This site poses a mixed chemical problem. One helix of the target offers a greasy strip, Ile20, Leu23, Cys24 and Leu28, with the charged Lys27 set among them. Nearby lie the basic residues Arg4 and Lys74, the acidic residues Asp7, Asp13, Glu40, Asp41 and Glu43, and loops whose backbone can take part in hydrogen bonds. A binder has to cover the greasy part without stranding the charges around it.

The target was a DUF4325 domain-containing protein from Methylobacteriaceae, and the sequence shown may be one domain of it. The binder was an antibody Fv. The prefixes H: and L: mark its heavy and light chains; residues without a prefix belong to the target. Numbering runs sequentially along each chain and is not an antibody scheme.

The structures were modelled, and every effect on binding noted here reflects a calculated interface score, with no laboratory measurement behind it.

Target sequence: MVIRIIDIVPGADTGTQGNIVYLCLKKLLETNHVVIVSFEDIETATSSFVNAAFVQLLDVLSFLEFKDRIKVTKSGKQINDMIKTRMLQESSKIAA

Parent sequence at the outset: VH: EVQLLQSGAELVRPGALVKLSCKASGFNINNYIMHWVKQRPEQGLEWFGWIIPFVGYAIYDPKFQGKASITADTSSNTAYLQLSSLTSEDTAVYYCAGRGFSKKLGTYWGQGTSVTVSS VL: DVLMTQTPLSLPVSLGDQASISCRSSQSLQNGSGLNFLEWYLQKPGQSPKLLIYKASNRASGVPDRFSGSGSGTDFTLKISRVEAEDLGVYYCFQTRHLPQTFGGGTKLEIK

Predicted structure:
Amino acid sequence: MVIRIIDIVPGADTGTQGNIVYLCLKKLLETNHVVIVSFEDIETATSSFVNAAFVQLLDVLSFLEFKDRIKVTKSGKQINDMIKTRMLQESSKIAA
Amino acid sequence: EVQLLQSGAELVRPGALVKLSCKASGFNINNYIMHWVKQRPEQGLEWFGWIIPFVGYAIYDPKFQGKASITADTSSNTAYLQLSSLTSEDTAVYYCAGRGFSKKLGTYWGQGTSVTVSS
Amino acid sequence: DVLMTQTPLSLPVSLGDQASISCRSSQSLQNGSGLNFLEWYLQKPGQSPKLLIYKASNRASGVPDRFSGSGSGTDFTLKISRVEAEDLGVYYCFQTRHLPQTFGGGTKLEIK
């Protein structure tokens, strides 16, 4: 299942945008083992967006499940670095 | 045939509550964002808010937050707008509109529902 | 709120004329990838609005090619190359980049 963020929200700039994406991802995960999240037409993401959209999924997924079930595509370096940094920081709190 | 069919005209007194409906046929509202738009007589269009029926999440223009409640029932393929504490400023035509999640799904508008608040 | 300013408020034309409508926003409607979240609608008398243009320059399905949109950032234009009687009504620009989403004040296209 592929979802383009730009089809739902106009960017990855705010926590509100992120929460909308989170709710969609959480719902899609109920019926799809893998959800592919495309950042097509989105150059950057804020920490507020990433926290709401992806870090919040750790409330319902382990970090290993997240890596297995959420695949990010068409994302630039800044977006990839933001996601990696935020997810690793939050997963280390759980593992500790 | 694809359409959004809105409920009939309402003539109500100040302070009343009204619930408007917007039923989709020919498509599933789970694949759409459903918007509500207000147009006062001989005036322009004003965005009220939207709902994503798939997840039941609504966002409002802050100036209508206490006035309006936007909901959806996916089993009946219908979106709703509830207006409370009506005043003469609420006299308007209210449109629903659906915007698909993909470029292929398109955009549809209902025919509008006239609400008249008269003392 | 993002203010959307349309000019002119009223645009009298003869059939067959070219018409041009301007929309300016108080904030950029362009995202980091260069997409402009600006739409154009036509509302004919007694009818609901109908989408003409999305993402500033893309015609919606079924919209004649005499309609074209252009512009970026804060300045946008809708052009009608040869006005027909069915084109008369009020044109609205609408931004979807920022919340709340906001309409312009409208431009009435009418016969001289």

At the outset, CDR-H2 lay over the greasy helix, with H:Phe54 on Lys27 and Leu28. H:Phe101 in CDR-H3 covered Ile8, while CDR-L1 served the loops around Pro10 and Asp41. Each variant below was compared with the parent sequence, meaning the best design up to that point.

## Variant 1: L:Ser33Asn

The swap L:Ser33Asn changed a small polar residue in CDR-L1. The variant came out behind in the prediction, and the parent sequence was kept.

The serine side chain had hydrogen-bonded to the backbone of Asp41 and Ile42 while resting against Asp41. Asparagine kept only the contact with Asp41. Over on the heavy chain, H:Val55 also lost its contact with Cys24. Asparagine can hydrogen-bond too, so its larger size may have suited this spot less well.

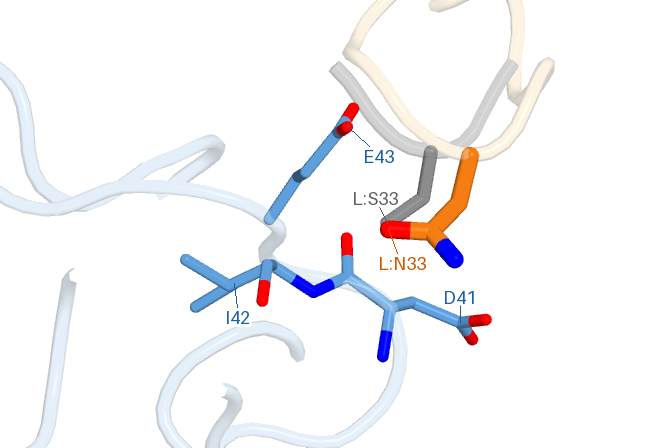
Close-up of L:Ser33Asn with target residues Asp41, Ile42 and Glu43, the old side chain in gray, the new one in orange and the target's residues in blue. Only one of the repeated predictions is pictured each time, with dashes for its possible hydrogen bonds; the text goes by what most predictions agree on, which may be fewer bonds.

## Variant 2: H:Lys103Leu

Here H:Lys103Leu replaced a charged residue in CDR-H3 with a greasy one. The model put the variant level with the parent sequence, which stayed in place.

H:Lys103 had lain along Arg4, a contact between two positive charges. Leucine made no steady contact with the target at all. Losing the packing and losing the like-charge repulsion may roughly have cancelled out.

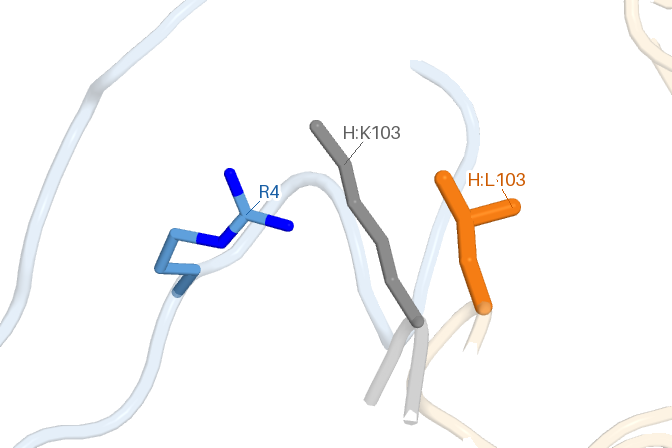
Close-up of H:Lys103Leu with target residue Arg4.

## Variant 3: H:Pro53Val and H:Ser102Gly

Two swaps were made together, H:Pro53Val in CDR-H2 and H:Ser102Gly in CDR-H3. The pair was a better predicted binder and became the new parent sequence.

Position 53 had no steady contact with the target before or after. At position 102, serine had only grazed Asp7, whereas the glycine's backbone hydrogen-bonded to Arg4 and Asp7. H:Ile52 and H:Phe54 both reached Cys24, and L:Ser33 reached Glu43. In exchange, H:Val55 left Lys27, H:Tyr57 left Ile20, and H:Lys103 no longer sat close to the like charge of Arg4. The new backbone bonds are a plausible source of the gain, but the swaps were never separated, so neither can be given the credit.

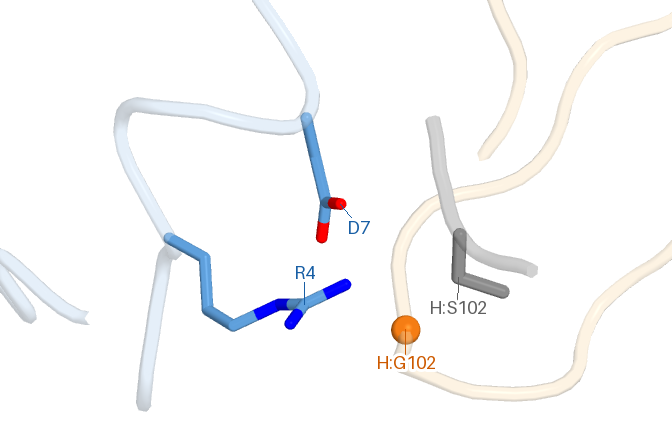
Close-up of H:Ser102Gly with target residues Arg4 and Asp7.

## Variant 4: H:Asn31Met

H:Asn31Met put a long, greasy side chain into CDR-H1. This variant was more likely to bind, by the model, and was carried forward as the parent sequence.

Asparagine had found no steady partner on the target. Methionine settled against Met1, while L:Arg97 lost its contact with Pro10. Two flexible, nonpolar side chains meeting is a reasonable explanation for the predicted gain.

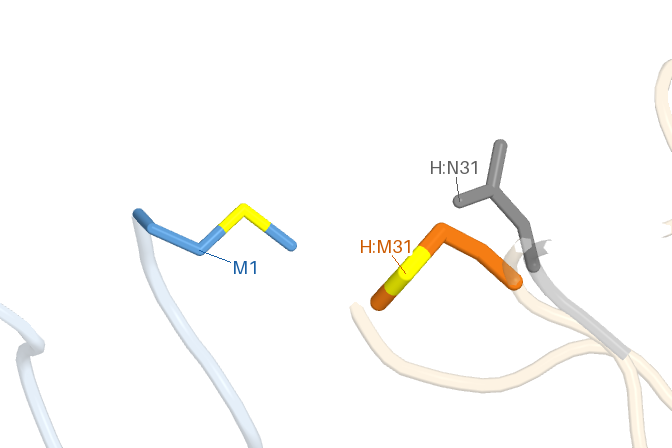
Close-up of H:Asn31Met with target residue Met1.

## Variant 5: H:Val55Ile and H:Gly102Asn

This variant combined H:Val55Ile in CDR-H2 with H:Gly102Asn in CDR-H3. It was a poorer predicted binder, so valine and glycine both stayed.

Isoleucine held the same two residues as valine had, Leu23 and Cys24. Asparagine lost the backbone hydrogen bond that glycine had made to Asp7 and merely brushed that residue. H:Met31, H:Ile52 and H:Ile59 let go of Met1, Cys24 and Ile20 respectively. There were gains too: H:Tyr57 touched Ile20 and L:Ser33 hydrogen-bonded to the backbone of Ile42. The lost bond at position 102 may have mattered, but the pairing leaves each swap's share unknown.

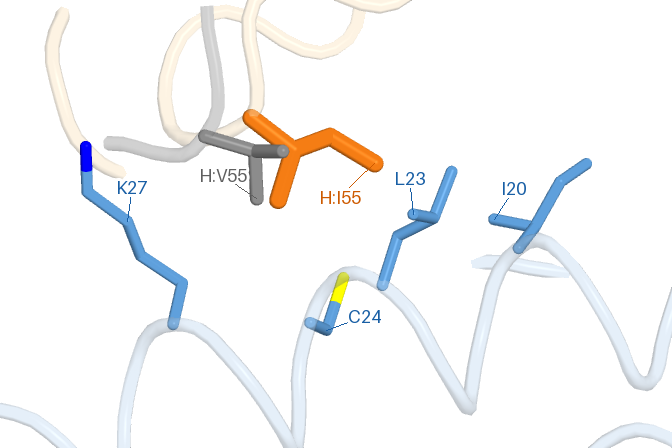
Close-up of H:Val55Ile with target residues Ile20, Leu23, Cys24 and Lys27.

## Variant 6: H:Ile33Lys and H:Phe101Leu

H:Ile33Lys in CDR-H1 was tested together with H:Phe101Leu in CDR-H3. Together they came out ahead in the prediction, and both entered the parent sequence.

H:Ile33 had lightly touched Asp7 and Ile8. The lysine's side chain hydrogen-bonded to the backbone of Ile8 and also packed against that residue. H:Phe101 had covered Ile8 alone; leucine covered Asp7 as well. H:Trp50 regained Ile20 and H:Lys103 returned to Arg4, though H:Met31 lost Met1. A lysine can pair a polar tip with a greasy stem, which would fit this mixed spot, but the model did not show how much each swap contributed.

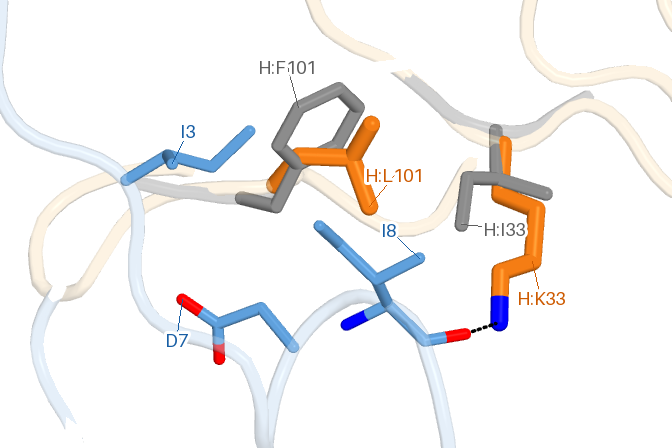
Close-up of H:Ile33Lys and H:Phe101Leu with target residues Ile3, Asp7 and Ile8.

## Variant 7: L:Ser33Gly

L:Ser33Gly removed the side chain at the CDR-L1 position already tried with asparagine. No real difference from the parent sequence was predicted, and serine was kept.

By this stage L:Ser33 packed on Ile42 and Glu43, and its side chain hydrogen-bonded to the backbone of Glu43. Glycine only skimmed Asp41 and Glu43. The neighbouring L:Gly32 lost its backbone hydrogen bond to Asp13, while L:Arg97 formed a salt bridge with that same aspartate. The new salt bridge may have made up for the lost contacts.

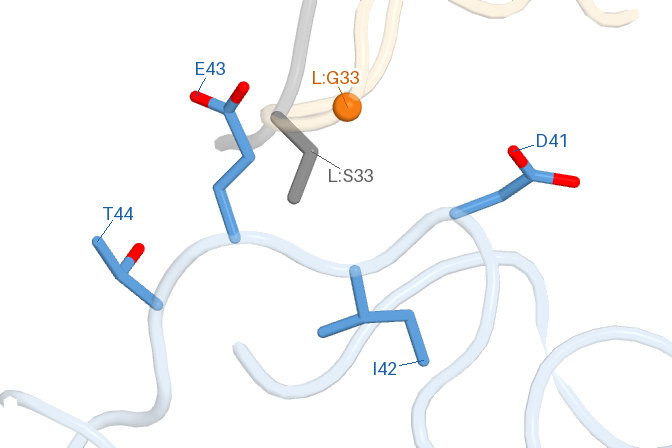
Close-up of L:Ser33Gly with target residues Asp41, Ile42, Glu43 and Thr44.

## Variant 8: H:Phe54Glu and L:Asn31Tyr

One swap fell on each chain: H:Phe54Glu in CDR-H2 and L:Asn31Tyr in CDR-L1. The variant was much less likely to bind, by the model, and neither swap was retained.

H:Phe54 had spread over Cys24, Lys27 and Leu28, and glutamate held none of them steadily. L:Asn31 had hydrogen-bonded to the backbone of Pro10. Tyrosine packed instead on Gly11, Asp13 and Ile42, with hydrogen bonds to the backbone of Ala12 and Thr44. With so much gained on the light chain, the loss of a greasy ring from the helix is the likelier cause, although this variant alone cannot prove it.

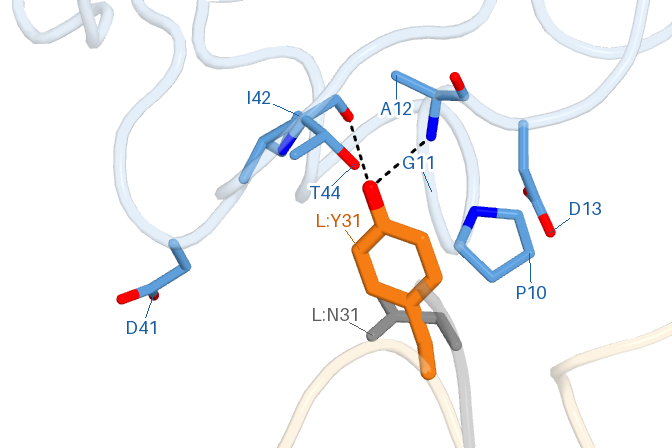
Close-up of L:Asn31Tyr with target residues Pro10, Gly11, Ala12, Asp13, Asp41, Ile42 and Thr44.

## Variant 9: H:Leu101Gln

H:Leu101Gln was a single swap in CDR-H3, greasy to polar at similar length. It fell far behind in the prediction, and leucine remained.

Leucine had packed on Asp7 and Ile8; glutamine kept Asp7 but lost Ile8. H:Lys103 also came away from Arg4. L:Arg97 gained a salt bridge with Asp13, which evidently did not compensate. A polar side chain is a poor match for Ile8, and that probably explains much of the predicted loss.

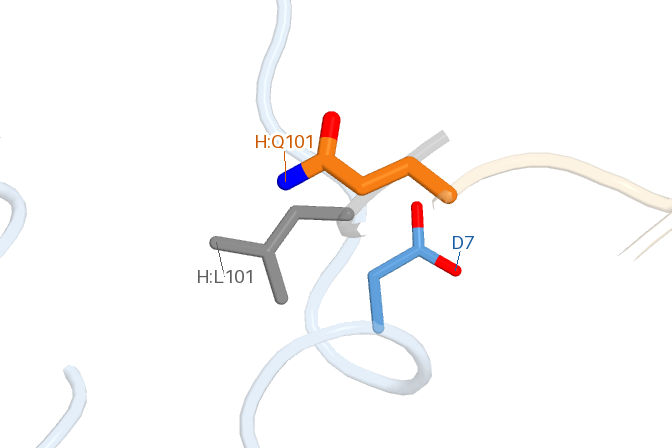
Close-up of H:Leu101Gln with target residue Asp7, the old binder laid onto the new pose.

## Variant 10: L:Arg97His

In CDR-L3, L:Arg97His exchanged a long charged side chain for a shorter ring. The variant was neither a better nor a poorer predicted binder, and arginine was kept.

In the parent sequence, L:Arg97 packed on Pro10 without a salt bridge to Asp13. Histidine scarcely reached Pro10. Elsewhere, L:Lys55 formed a salt bridge with Asp41, which may have balanced the lost packing.

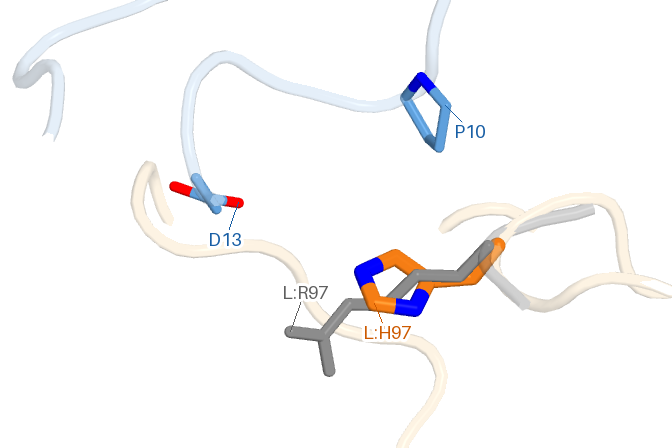
Close-up of L:Arg97His with target residues Pro10 and Asp13.

## Variant 11: L:Gly32Lys and L:Leu35Ile

Two CDR-L1 swaps, L:Gly32Lys and L:Leu35Ile, were made at once. Their combined prediction matched that of the parent sequence, which was left unchanged.

The backbone of L:Gly32 had hydrogen-bonded to Asp13. Lysine replaced that bond with packing and a salt bridge to the same residue, as opposite charges would allow. L:Leu35 had touched Ile6 and Asp41, but isoleucine held only Asp41. A gain at one position may have hidden a loss at the other; the pair cannot settle it.

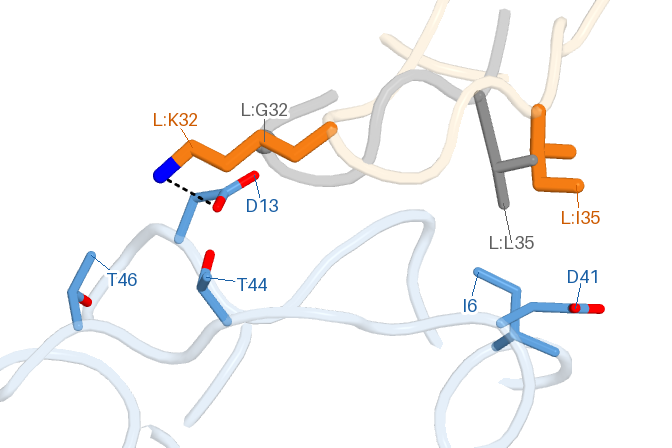
Close-up of L:Gly32Lys and L:Leu35Ile with target residues Ile6, Asp13, Asp41, Thr44 and Thr46.

## Variant 12: H:Phe54Ile and L:Leu35Gln

H:Phe54Ile trimmed the aromatic residue in CDR-H2 while L:Leu35Gln made a CDR-L1 position polar. By the model, this variant was a far poorer binder, and the parent sequence stood.

Isoleucine still packed on Lys27 and Leu28 but lost Cys24. L:Gln35 kept Asp41 and lost Ile6. H:Trp50, H:Ile52 and H:Leu101 also gave up Ile20, Cys24 and Asp7 respectively, despite a new salt bridge between L:Lys55 and Asp41. Both swaps reduced greasy contact, so either or both could have contributed.

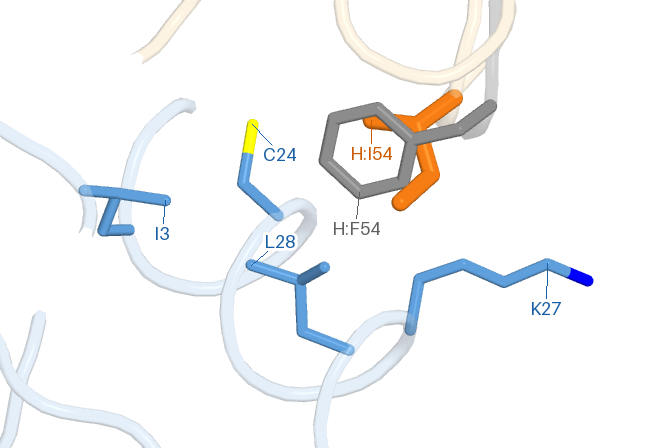
Close-up of H:Phe54Ile with target residues Ile3, Cys24, Lys27 and Leu28.

## Variant 13: H:Phe54Met

This time position 54 was changed alone, as H:Phe54Met. The result came out behind in the prediction, and phenylalanine was retained.

Methionine packed on the same three residues, Cys24, Lys27 and Leu28, so the direct contacts do not explain the drop. Around it, H:Trp50 lost Ile20 and L:Gly32 lost its bond to Asp13, while H:Tyr57 gained Ile20. A flexible chain may simply fill this place less well than a flat aromatic ring.

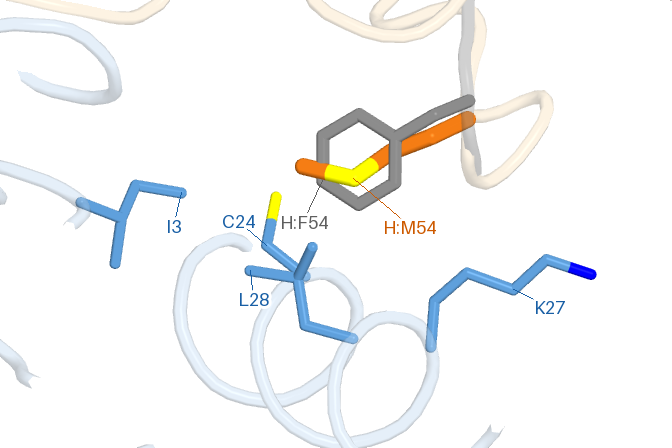
Close-up of H:Phe54Met with target residues Ile3, Cys24, Lys27 and Leu28.

## Variant 14: H:Phe54Ile and H:Gly102His

H:Phe54Ile returned, now joined by H:Gly102His in CDR-H3. The prediction dropped far below that of the parent sequence, and both swaps were set aside.

Isoleucine again lost Cys24. Histidine gave up glycine's backbone hydrogen bond to Asp7 and only grazed Val2, Ile3 and Asp7. The backbone of H:Lys103 picked up a bond to Asp7, but H:Leu101 lost its packing there. The smaller, non-aromatic side chain at 54 and the bulkier one at 102 may both have hurt; their shares remain unknown.

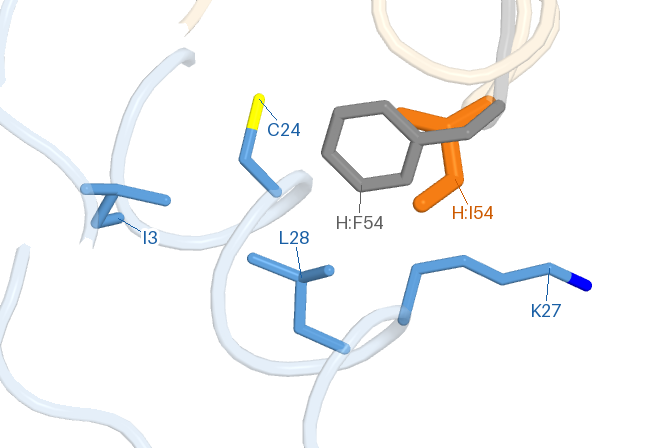
Close-up of H:Phe54Ile with target residues Ile3, Cys24, Lys27 and Leu28.

## Variant 15: H:Leu101Phe and H:Lys103Pro

In CDR-H3, H:Leu101Phe brought back the original phenylalanine alongside H:Lys103Pro. The pair was less likely to bind, by the model, and was not adopted.

Phenylalanine kept leucine's contacts with Asp7 and Ile8. At 103, the lysine had by now formed a salt bridge with Glu40 and packed on Arg4, though it also sat near the like charges of Arg4 and Lys74. Proline just touched Arg4. Loss of the salt bridge is a reasonable suspect, with the effect of H:Leu101Phe still unresolved.

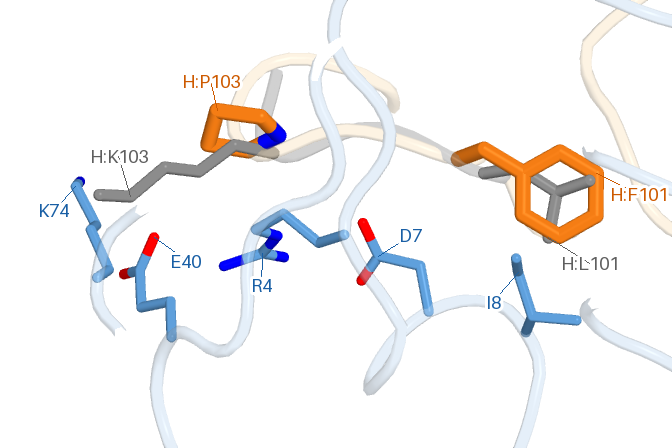
Close-up of H:Leu101Phe and H:Lys103Pro with target residues Arg4, Asp7, Ile8, Glu40 and Lys74.

## Variant 16: H:Lys103Pro

H:Lys103Pro was then made on its own. It too was a poorer predicted binder than the parent sequence, and lysine stayed.

Proline packed on Arg4 but could not replace the salt bridge to Glu40, having no charge. H:Tyr57 gained Ile20, which was not enough to offset the change. The missing charge pair probably outweighed any relief from the nearby positive charges.

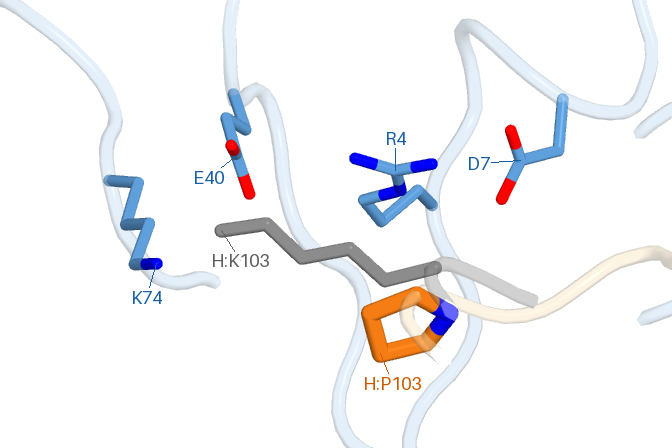
Close-up of H:Lys103Pro with target residues Arg4, Asp7, Glu40 and Lys74.

## The overall best

The best design was the parent sequence left standing after the sixth variant. It carried H:Asn31Met, H:Ile33Lys, H:Pro53Val, H:Phe101Leu and H:Ser102Gly, with the light chain unchanged. It was predicted to bind far better than the starting design, and its modelled interface was confident.

Final sequence: VH: EVQLLQSGAELVRPGALVKLSCKASGFNINMYKMHWVKQRPEQGLEWFGWIIVFVGYAIYDPKFQGKASITADTSSNTAYLQLSSLTSEDTAVYYCAGRGLGKKLGTYWGQGTSVTVSS VL: DVLMTQTPLSLPVSLGDQASISCRSSQSLQNGSGLNFLEWYLQKPGQSPKLLIYKASNRASGVPDRFSGSGSGTDFTLKISRVEAEDLGVYYCFQTRHLPQTFGGGTKLEIK

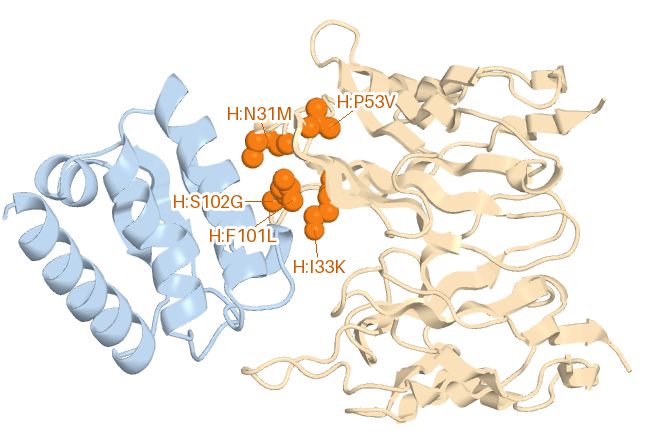
The whole final complex, with the target in pale blue, the binder in pale orange and the side chains that differ from the start as orange spheres.

## What this target wants from a binder

The predictions favored an aromatic residue at H:54, over Cys24, Lys27 and Leu28. Methionine alone fell behind, and isoleucine and glutamate did worse still in combinations. Around it, H:Trp50, H:Ile52, H:Val55, H:Tyr57 and H:Ile59 completed a greasy cover for the helix; of these, only H:Val55 was varied, and not alone.

H:101 called for a greasy side chain against Ile8, since glutamine alone was sharply worse. Leucine served well, but whether it beats phenylalanine was never isolated. Next to it, glycine at H:102 offered a backbone hydrogen bond to Asp7. Asparagine and histidine lost that bond in variants that fell behind, though always with a second swap present.

Charge mattered by context. Lysine at H:103 was dispensable early on, but once it paired with Glu40, proline was a poorer choice. Lysine at H:33, bonded to the backbone of Ile8, arrived in a favorable pair. Methionine at H:31 helped by itself, though its contact with Met1 did not last into the final model.

The light chain was more tolerant. L:33 favored a small residue: serine and glycine were level, while asparagine fell behind. Histidine at L:97 changed little, as did lysine at L:32 combined with isoleucine at L:35. What the predictions most clearly advised against was a polar side chain facing Ile8 and the loss of the aromatic ring over the helix.